# Shaping a minibinder for a Streptomyces YwqK family antitoxin

The target, a YwqK family antitoxin from Streptomyces, or possibly one domain of it: MSSMRRVDADDPDVDIDMGNRMLYQDELFTGEVAEYQGEQIVCLDVYLDGVRNGLSQMWYPDGAQKLKGTVVNGSALGEFLEWHPNGVLKSRKFFDDDIYSLKEESVWDEQGNLVREWRREDG

The starting minibinder, 65 residues long: SLVILSKTERLQLRGTLERIHVERPDLAGVTEEDARREFSAEFFERYRFDPEGLYEELVRVFAGR

Predicted structure:
Amino acid sequence: MSSMRRVDADDPDVDIDMGNRMLYQDELFTGEVAEYQGEQIVCLDVYLDGVRNGLSQMWYPDGAQKLKGTVVNGSALGEFLEWHPNGVLKSRKFFDDDIYSLKEESVWDEQGNLVREWRREDG
Amino acid sequence: SLVILSKTERLQLRGTLERIHVERPDLAGVTEEDARREFSAEFFERYRFDPEGLYEELVRVFAGR
């Protein structure tokens, strides 16, 4: 059971400042911001004091997972997974926890064929 | 054609453009519509977690005109 407040991104009290910090009723927001297409949730992000910090998820309108990864203090960290609408893995990215930069990337087409693979060498 | 942005993508773009208008007065005429006409949905998805990158790319493209 989540203890975090969840607000709809379309709520008129949701806003953003010039520093790209999320506000709710003019105060820095801590909690979940959800986006919907009709009744279907299509995005869910966790914020701490207005900055993305936690799980980031997206879904296609039919409910299939589209994207999942973790953001720490506004930056992607660790594994980010993305799927095609047919459920086949589309990409896997790995972000380094030391410098918050992309270290590994794999990309697949809708048939599951590897299209691109890249890895930063570290010695 | 104009890309359709989610609410949070529109907010991020607006916040970034407001900052650009302050820091680069020569770009004060660049609007959200200009950015939505110039860039794809994939572009805004790419920069969802990189607001500084969004700033830099908007400046690069529109200052180069």
């Amino acid at each position: 059971m989540s203890s975090m407040r969840r607000v709809d991104a379309d709520d008129p009290d949701v806003d953003i400042d010039m520093g790209n910090r999320m506000l709710y009723q003019d105060e820095l927001f801590t909690g979940e911001v959800a986006e919907y297409q009709g009744e279907q949730i299509v995005c869910l992000d966790v914020y701490l004091d207005g900055v993305r910090n936690g799980l980031s998820q997206m879904w296609y309108p039919d409910g299939a997972q589209k994207l999942k990864g973790t953001v720490v203090n506004g930056s992607a960290l660790g594994e980010f997974l993305e799927w095609h609408p047919n459920g086949v893995l589309k990409s896997r990215k790995f972000f380094d926890d030391d410098i918050y930069s992309l270290k590994e990337e794999s990309v697949w087409d809708e048939q599951g064929n590897l299209v691109r693979e890249w890895r930063r060498e570290d010695g | 054609s104009l890309v359709i942005l989610s609410k949070t993508e529109r907010l991020q773009l607006r916040g970034t453009l407001e900052r650009i208008h302050v820091e680069r007065p020569d770009l004060a005429g660049v609007t959200e519509e200009d950015a939505r006409r110039e860039f794809s949905a994939e572009f805004f998805e790419r920069y969802r977690f990189d607001p500084e990158g969004l700033y830099e790319e908007l400046v690069r493209v529109f200052a180069g005109r």

The site spans several target strands and nearby loops. The binder's first helix lies along target D15, I16 and M18 and reaches target E35. A binder loop carrying R48 and F49 meets target D45, R52 and F80. Every structure and outcome described here is computed, not measured.

## The first helix

Does K7R+G15A improve recognition of the target? Yes, predicted recognition improves, and the pair is carried forward in the running best. Binder K7 hydrogen-bonds to the backbone of target A9, whereas R7 bonds to the backbone of target D10 and V14 while resting against A9 and D10. Arginine's broad tip suits such backbone oxygens.

Binder A15 settles against target I16, which glycine only grazes. Binder L11 gains contact with target V14, although binder T16 loses its hydrogen bond to target N20. Neither change can be credited alone.

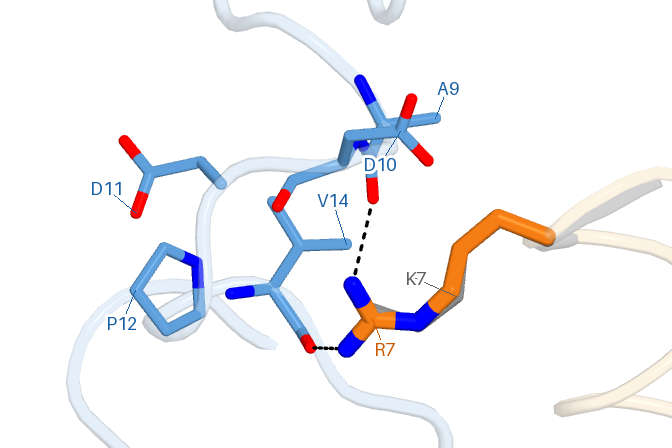
K7R beside target A9, D10, D11 and V14, with the old side chain gray, the new one orange and target residues blue. Only one of the repeated predictions is pictured each time, with dashes for its possible hydrogen bonds; a bond that most other predictions lack is treated as absent in the text.

True or false: compared with the running best, T8R+R14K changes binding very little? True in the prediction, and the pair is not kept. Binder R8 replaces a hydrogen bond to target E35 with a salt bridge and touches target M22, but sits near the positive target R52. Binder K14 loses arginine's salt bridge to target D15 and its bond to the I16 backbone, and binder S6 and R7 also lose contacts. Gains and losses may cancel.

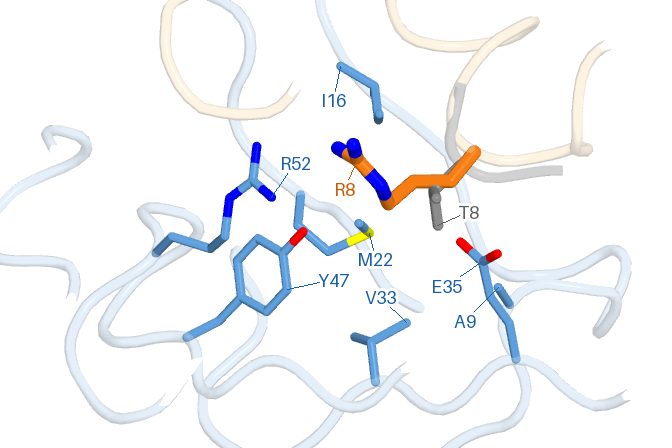
T8R with target M22, E35 and R52.

## The loop and the third helix

Should E45T+R48Q go into the affinity-maturation round? No; it is predicted to undermine binding. In the third helix, binder T45 touches target M58 but gives up the salt bridge to target K66. In the loop, binder Q48 hydrogen-bonds to target R52 but lacks arginine's salt bridges to target E35 and D45. Lost charge pairing is a plausible cause, at either position or both.

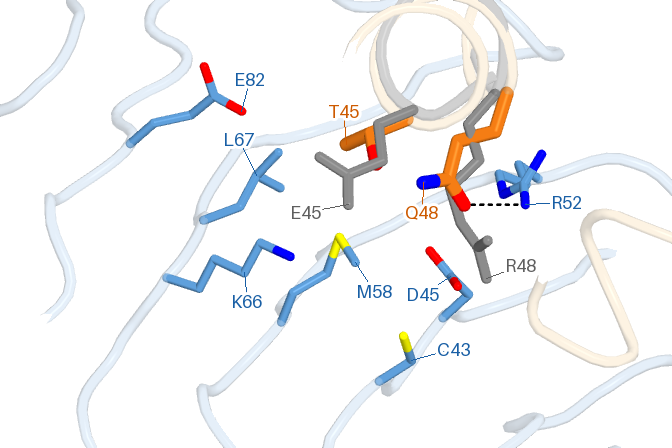
E45T+R48Q with target D45, R52, M58 and K66.

Does E42Y+F49G give better recognition of the target? No, modelled recognition worsens greatly. Binder position 42, in the third helix, makes no lasting target contact with either side chain. Binder F49 lies against target R52, S56, L67, V71 and F80, while glycine merely brushes target R52 and G74. Uncovering this partly hydrophobic patch probably hurts, though the trial does not isolate that change.

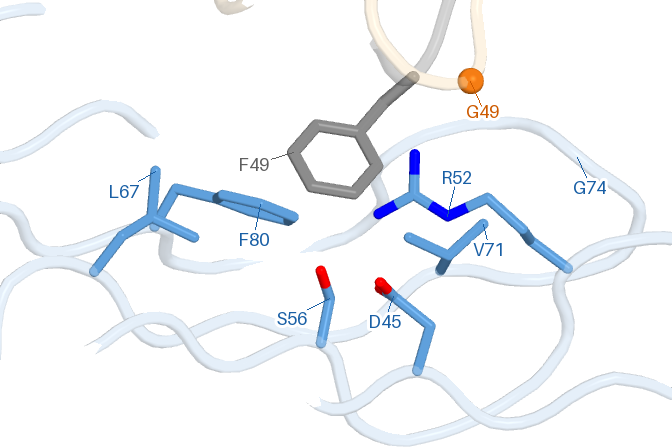
F49G with target R52, S56, L67, V71 and F80.

## Along the first helix

True or false: T8N leaves binding much as it is in the running best? False; predicted binding deteriorates. Binder N8 still hydrogen-bonds to target E35 but no longer nestles against it, and binder R7 loses its bond to the target D10 backbone. This suggests that a hydrogen bond alone does not replace threonine's close fit.

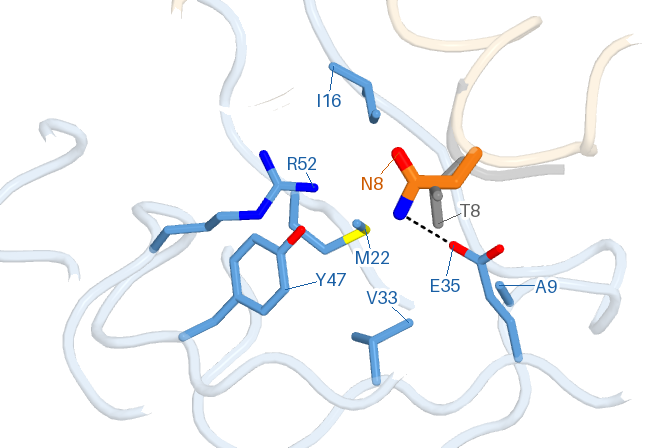
T8N with target V33, E35 and Y47.

Does E18F belong in the affinity-maturation round? No; it is expected to weaken binding severely. Both glutamate and phenylalanine at binder position 18 lean on target M18, so the contacts do not explain the drop.

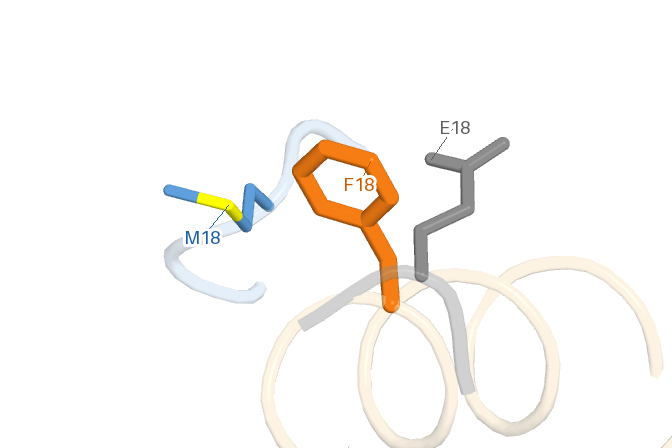
E18F beside target M18.

## The loop and the fourth helix

Does F49D confer improved recognition? No, computed recognition worsens. Binder D49 forms a salt bridge with target R52, but lies near the negative target D45 and gives up the ring's contacts with target L67, V71 and F80. The new ion pair apparently cannot repay the repulsion and lost hydrophobic cover.

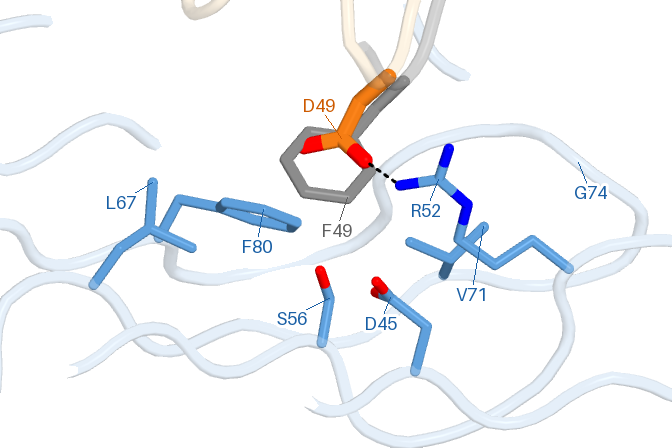
F49D with target D45, R52, V71 and F80.

True or false: F49I makes little difference to binding? False; predicted binding improves, and I49 joins the running best. Isoleucine touches less of the target than phenylalanine, keeping target R52 and F80. However, neighbouring binder R48 gains contact with target C43 and M58 and a hydrogen bond to target S56, while losing its salt bridge to target E35. A smaller hydrophobic side chain may let the arginine settle while still covering the patch.

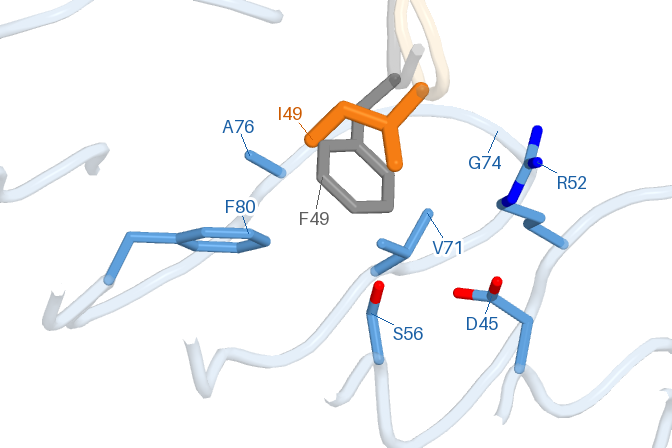
F49I with target R52, S56 and F80.

Should L54F go forward into affinity maturation? Yes; it is predicted to boost binding and enters the running best. Binder position 54, in the fourth helix, has no stable target contact before or after. Elsewhere, binder T8 gains close contact with target E35. The larger ring might adjust the binder's own packing, but the contacts give no direct explanation.

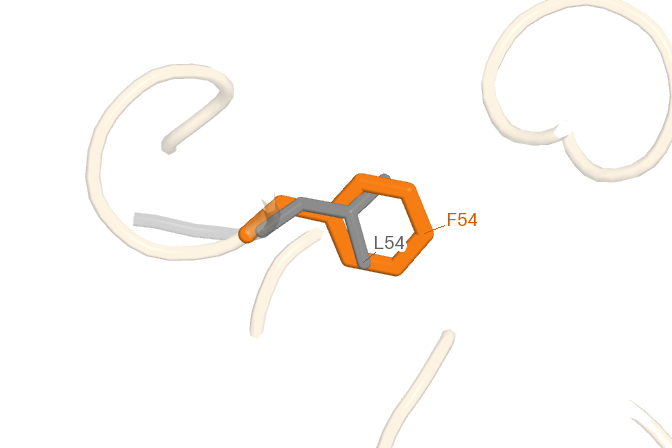
L54F, with no target residue close enough to be drawn.

## The first helix at target M18

Does E18L improve recognition of the target? No, predicted recognition falls sharply. Binder E18 rests against target M18, but the leucine variant cannot be placed reliably on the target, so its contacts are unknown. Together with E18F, this suggests that glutamate supplies something these hydrophobic replacements lack, despite the nonpolar neighbour.

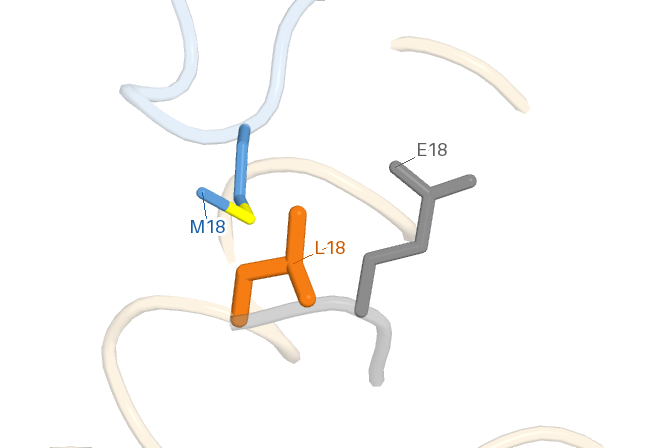
E18L laid onto the earlier design's pose, beside target M18.

## The loop around target R52

True or false: compared with the running best, I49D hardly alters binding? False; modelled binding deteriorates greatly. Aspartate again pairs with target R52, but contact with target F80 disappears. Binder R48 also loses its backbone hydrogen bond to target R52 and its contact with target M58. Both aspartate trials point to a preference for hydrophobic contact here.

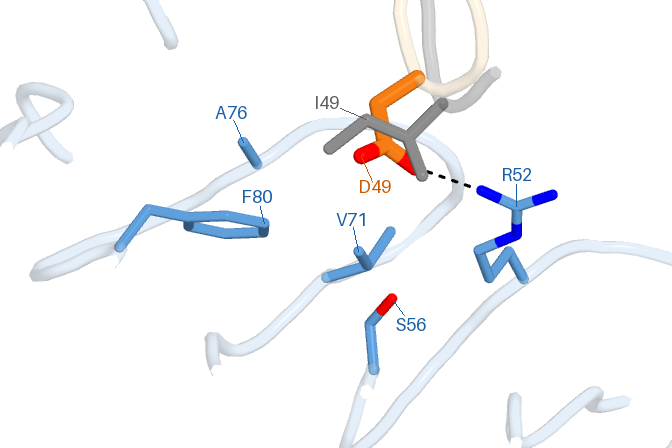
I49D with target R52, V71 and F80.

Should R48I go into the affinity-maturation round? No; it is predicted to undermine binding badly. Binder I48 keeps the backbone hydrogen bond to target R52 and removes the repulsion with that residue. Yet it loses arginine's salt bridge to target D45, hydrogen bond to target S56 and contacts with target C43 and M58. Isoleucine seems to lack both the reach and the charge for this surface.

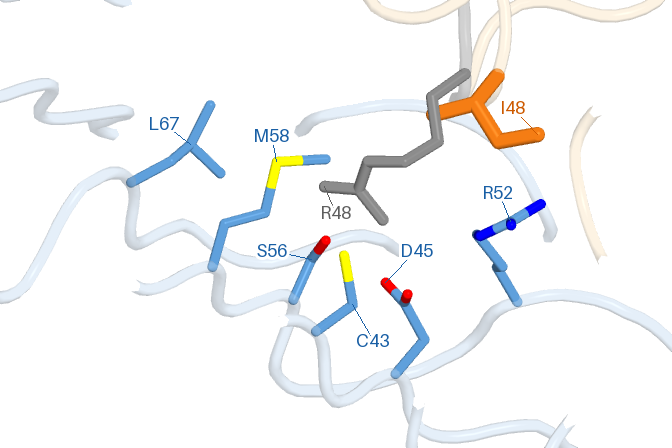
R48I with target C43, D45, R52, S56 and M58.

Does S6H+R48D confer better recognition? No, computed recognition is far worse, and no dependable bound arrangement emerges. In the running best, binder S6, just before the first helix, hydrogen-bonds to target E35, and binder R48 pairs with target D45. An aspartate facing that acid would probably be repelled, but the histidine may also contribute.

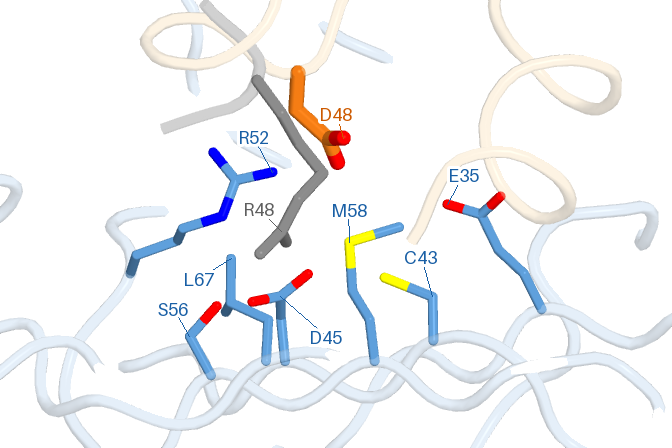
R48D laid onto the earlier design's pose, with target E35, D45 and R52.

True or false: R48V changes binding very little? False; predicted binding deteriorates steeply. Binder V48 retains only the contact with target M58, while binder I49 loses contact with target R52 and binder R7 loses its bond to the target D10 backbone. As with isoleucine, a short nonpolar side chain appears unable to stand in for arginine.

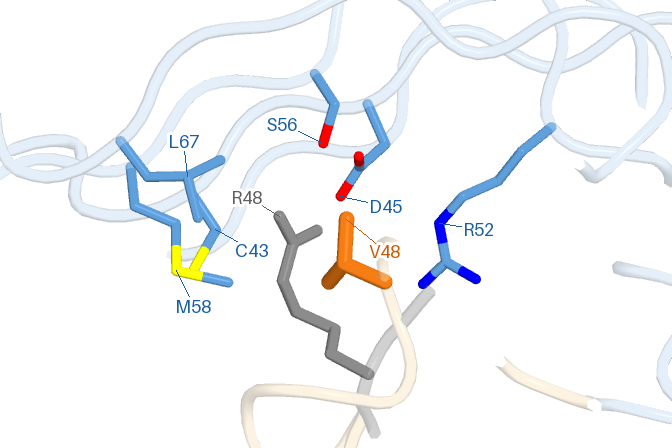
R48V with target D45, R52 and M58.

## The margins of the first helix

Is Q12M worth including in affinity maturation? It is optional; predicted binding is about the same, and the running best keeps Q12. Either side chain only skims target I16 and N20, which may be why polarity matters little here.

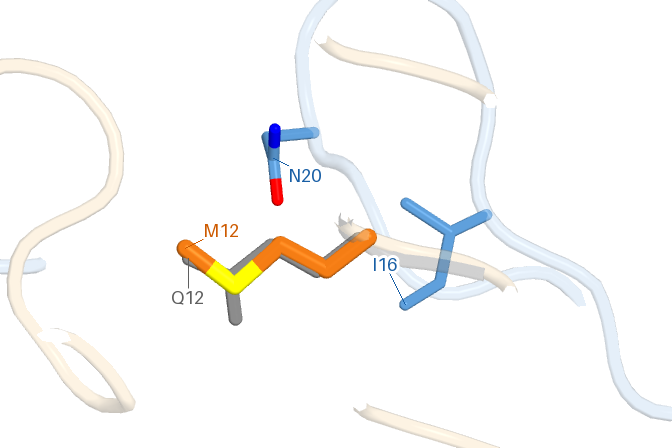
Q12M beside target I16 and N20.

Does R19A improve recognition of the target? No; modelled recognition is essentially unaffected, and R19 stays. Both arginine and alanine make only glancing contact with target M18, so the long, charged side chain seems to add little.

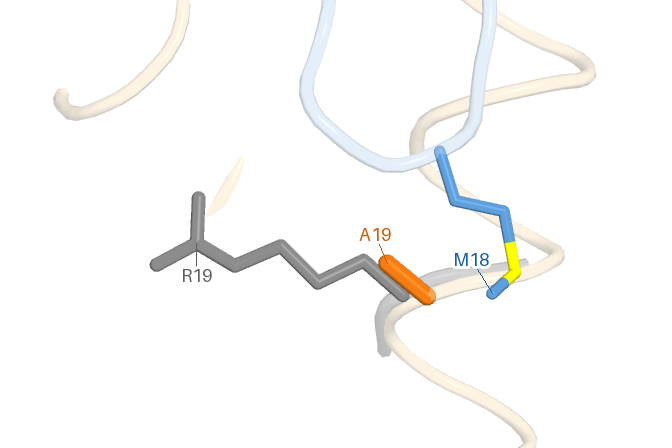
R19A beside target M18.

## The interface as a whole

The overall best design carries K7R+G15A+F49I+L54F and is predicted to bind far better than the start, with a confidently modelled interface.

Its sequence: SLVILSRTERLQLRATLERIHVERPDLAGVTEEDARREFSAEFFERYRIDPEGFYEELVRVFAGR

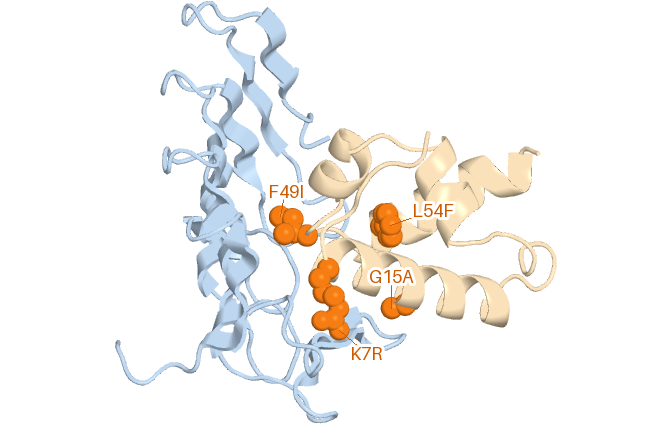
The final complex, with the target pale blue, the binder pale orange and side chains that differ from the start as orange spheres.

What does this target want from a binder? In the binder's loop, the predictions favor arginine at 48, pairing with target D45 and reaching target C43, S56 and M58. Beside it they favor a hydrophobic residue at 49 against target R52 and F80, with isoleucine ahead of phenylalanine. Away from the interface, they prefer phenylalanine to leucine at binder position 54.

Along the first helix, they favor R7 and A15, tested only together, for backbone hydrogen bonds around target D10 and a small contact with target I16. They also favor keeping binder T8 at target E35 and binder E18 at target M18. The best design retains binder L11 on target V14 and I16, and salt bridges from binder R14 and E45 to target D15 and K66, though no trial isolates these.

The predictions argue against short nonpolar residues at binder position 48, aspartate at 49, asparagine at 8, and leucine or phenylalanine at 18. Glutamine or aspartate at 48 and glycine at 49 also look unfavorable, although each is seen only alongside another change.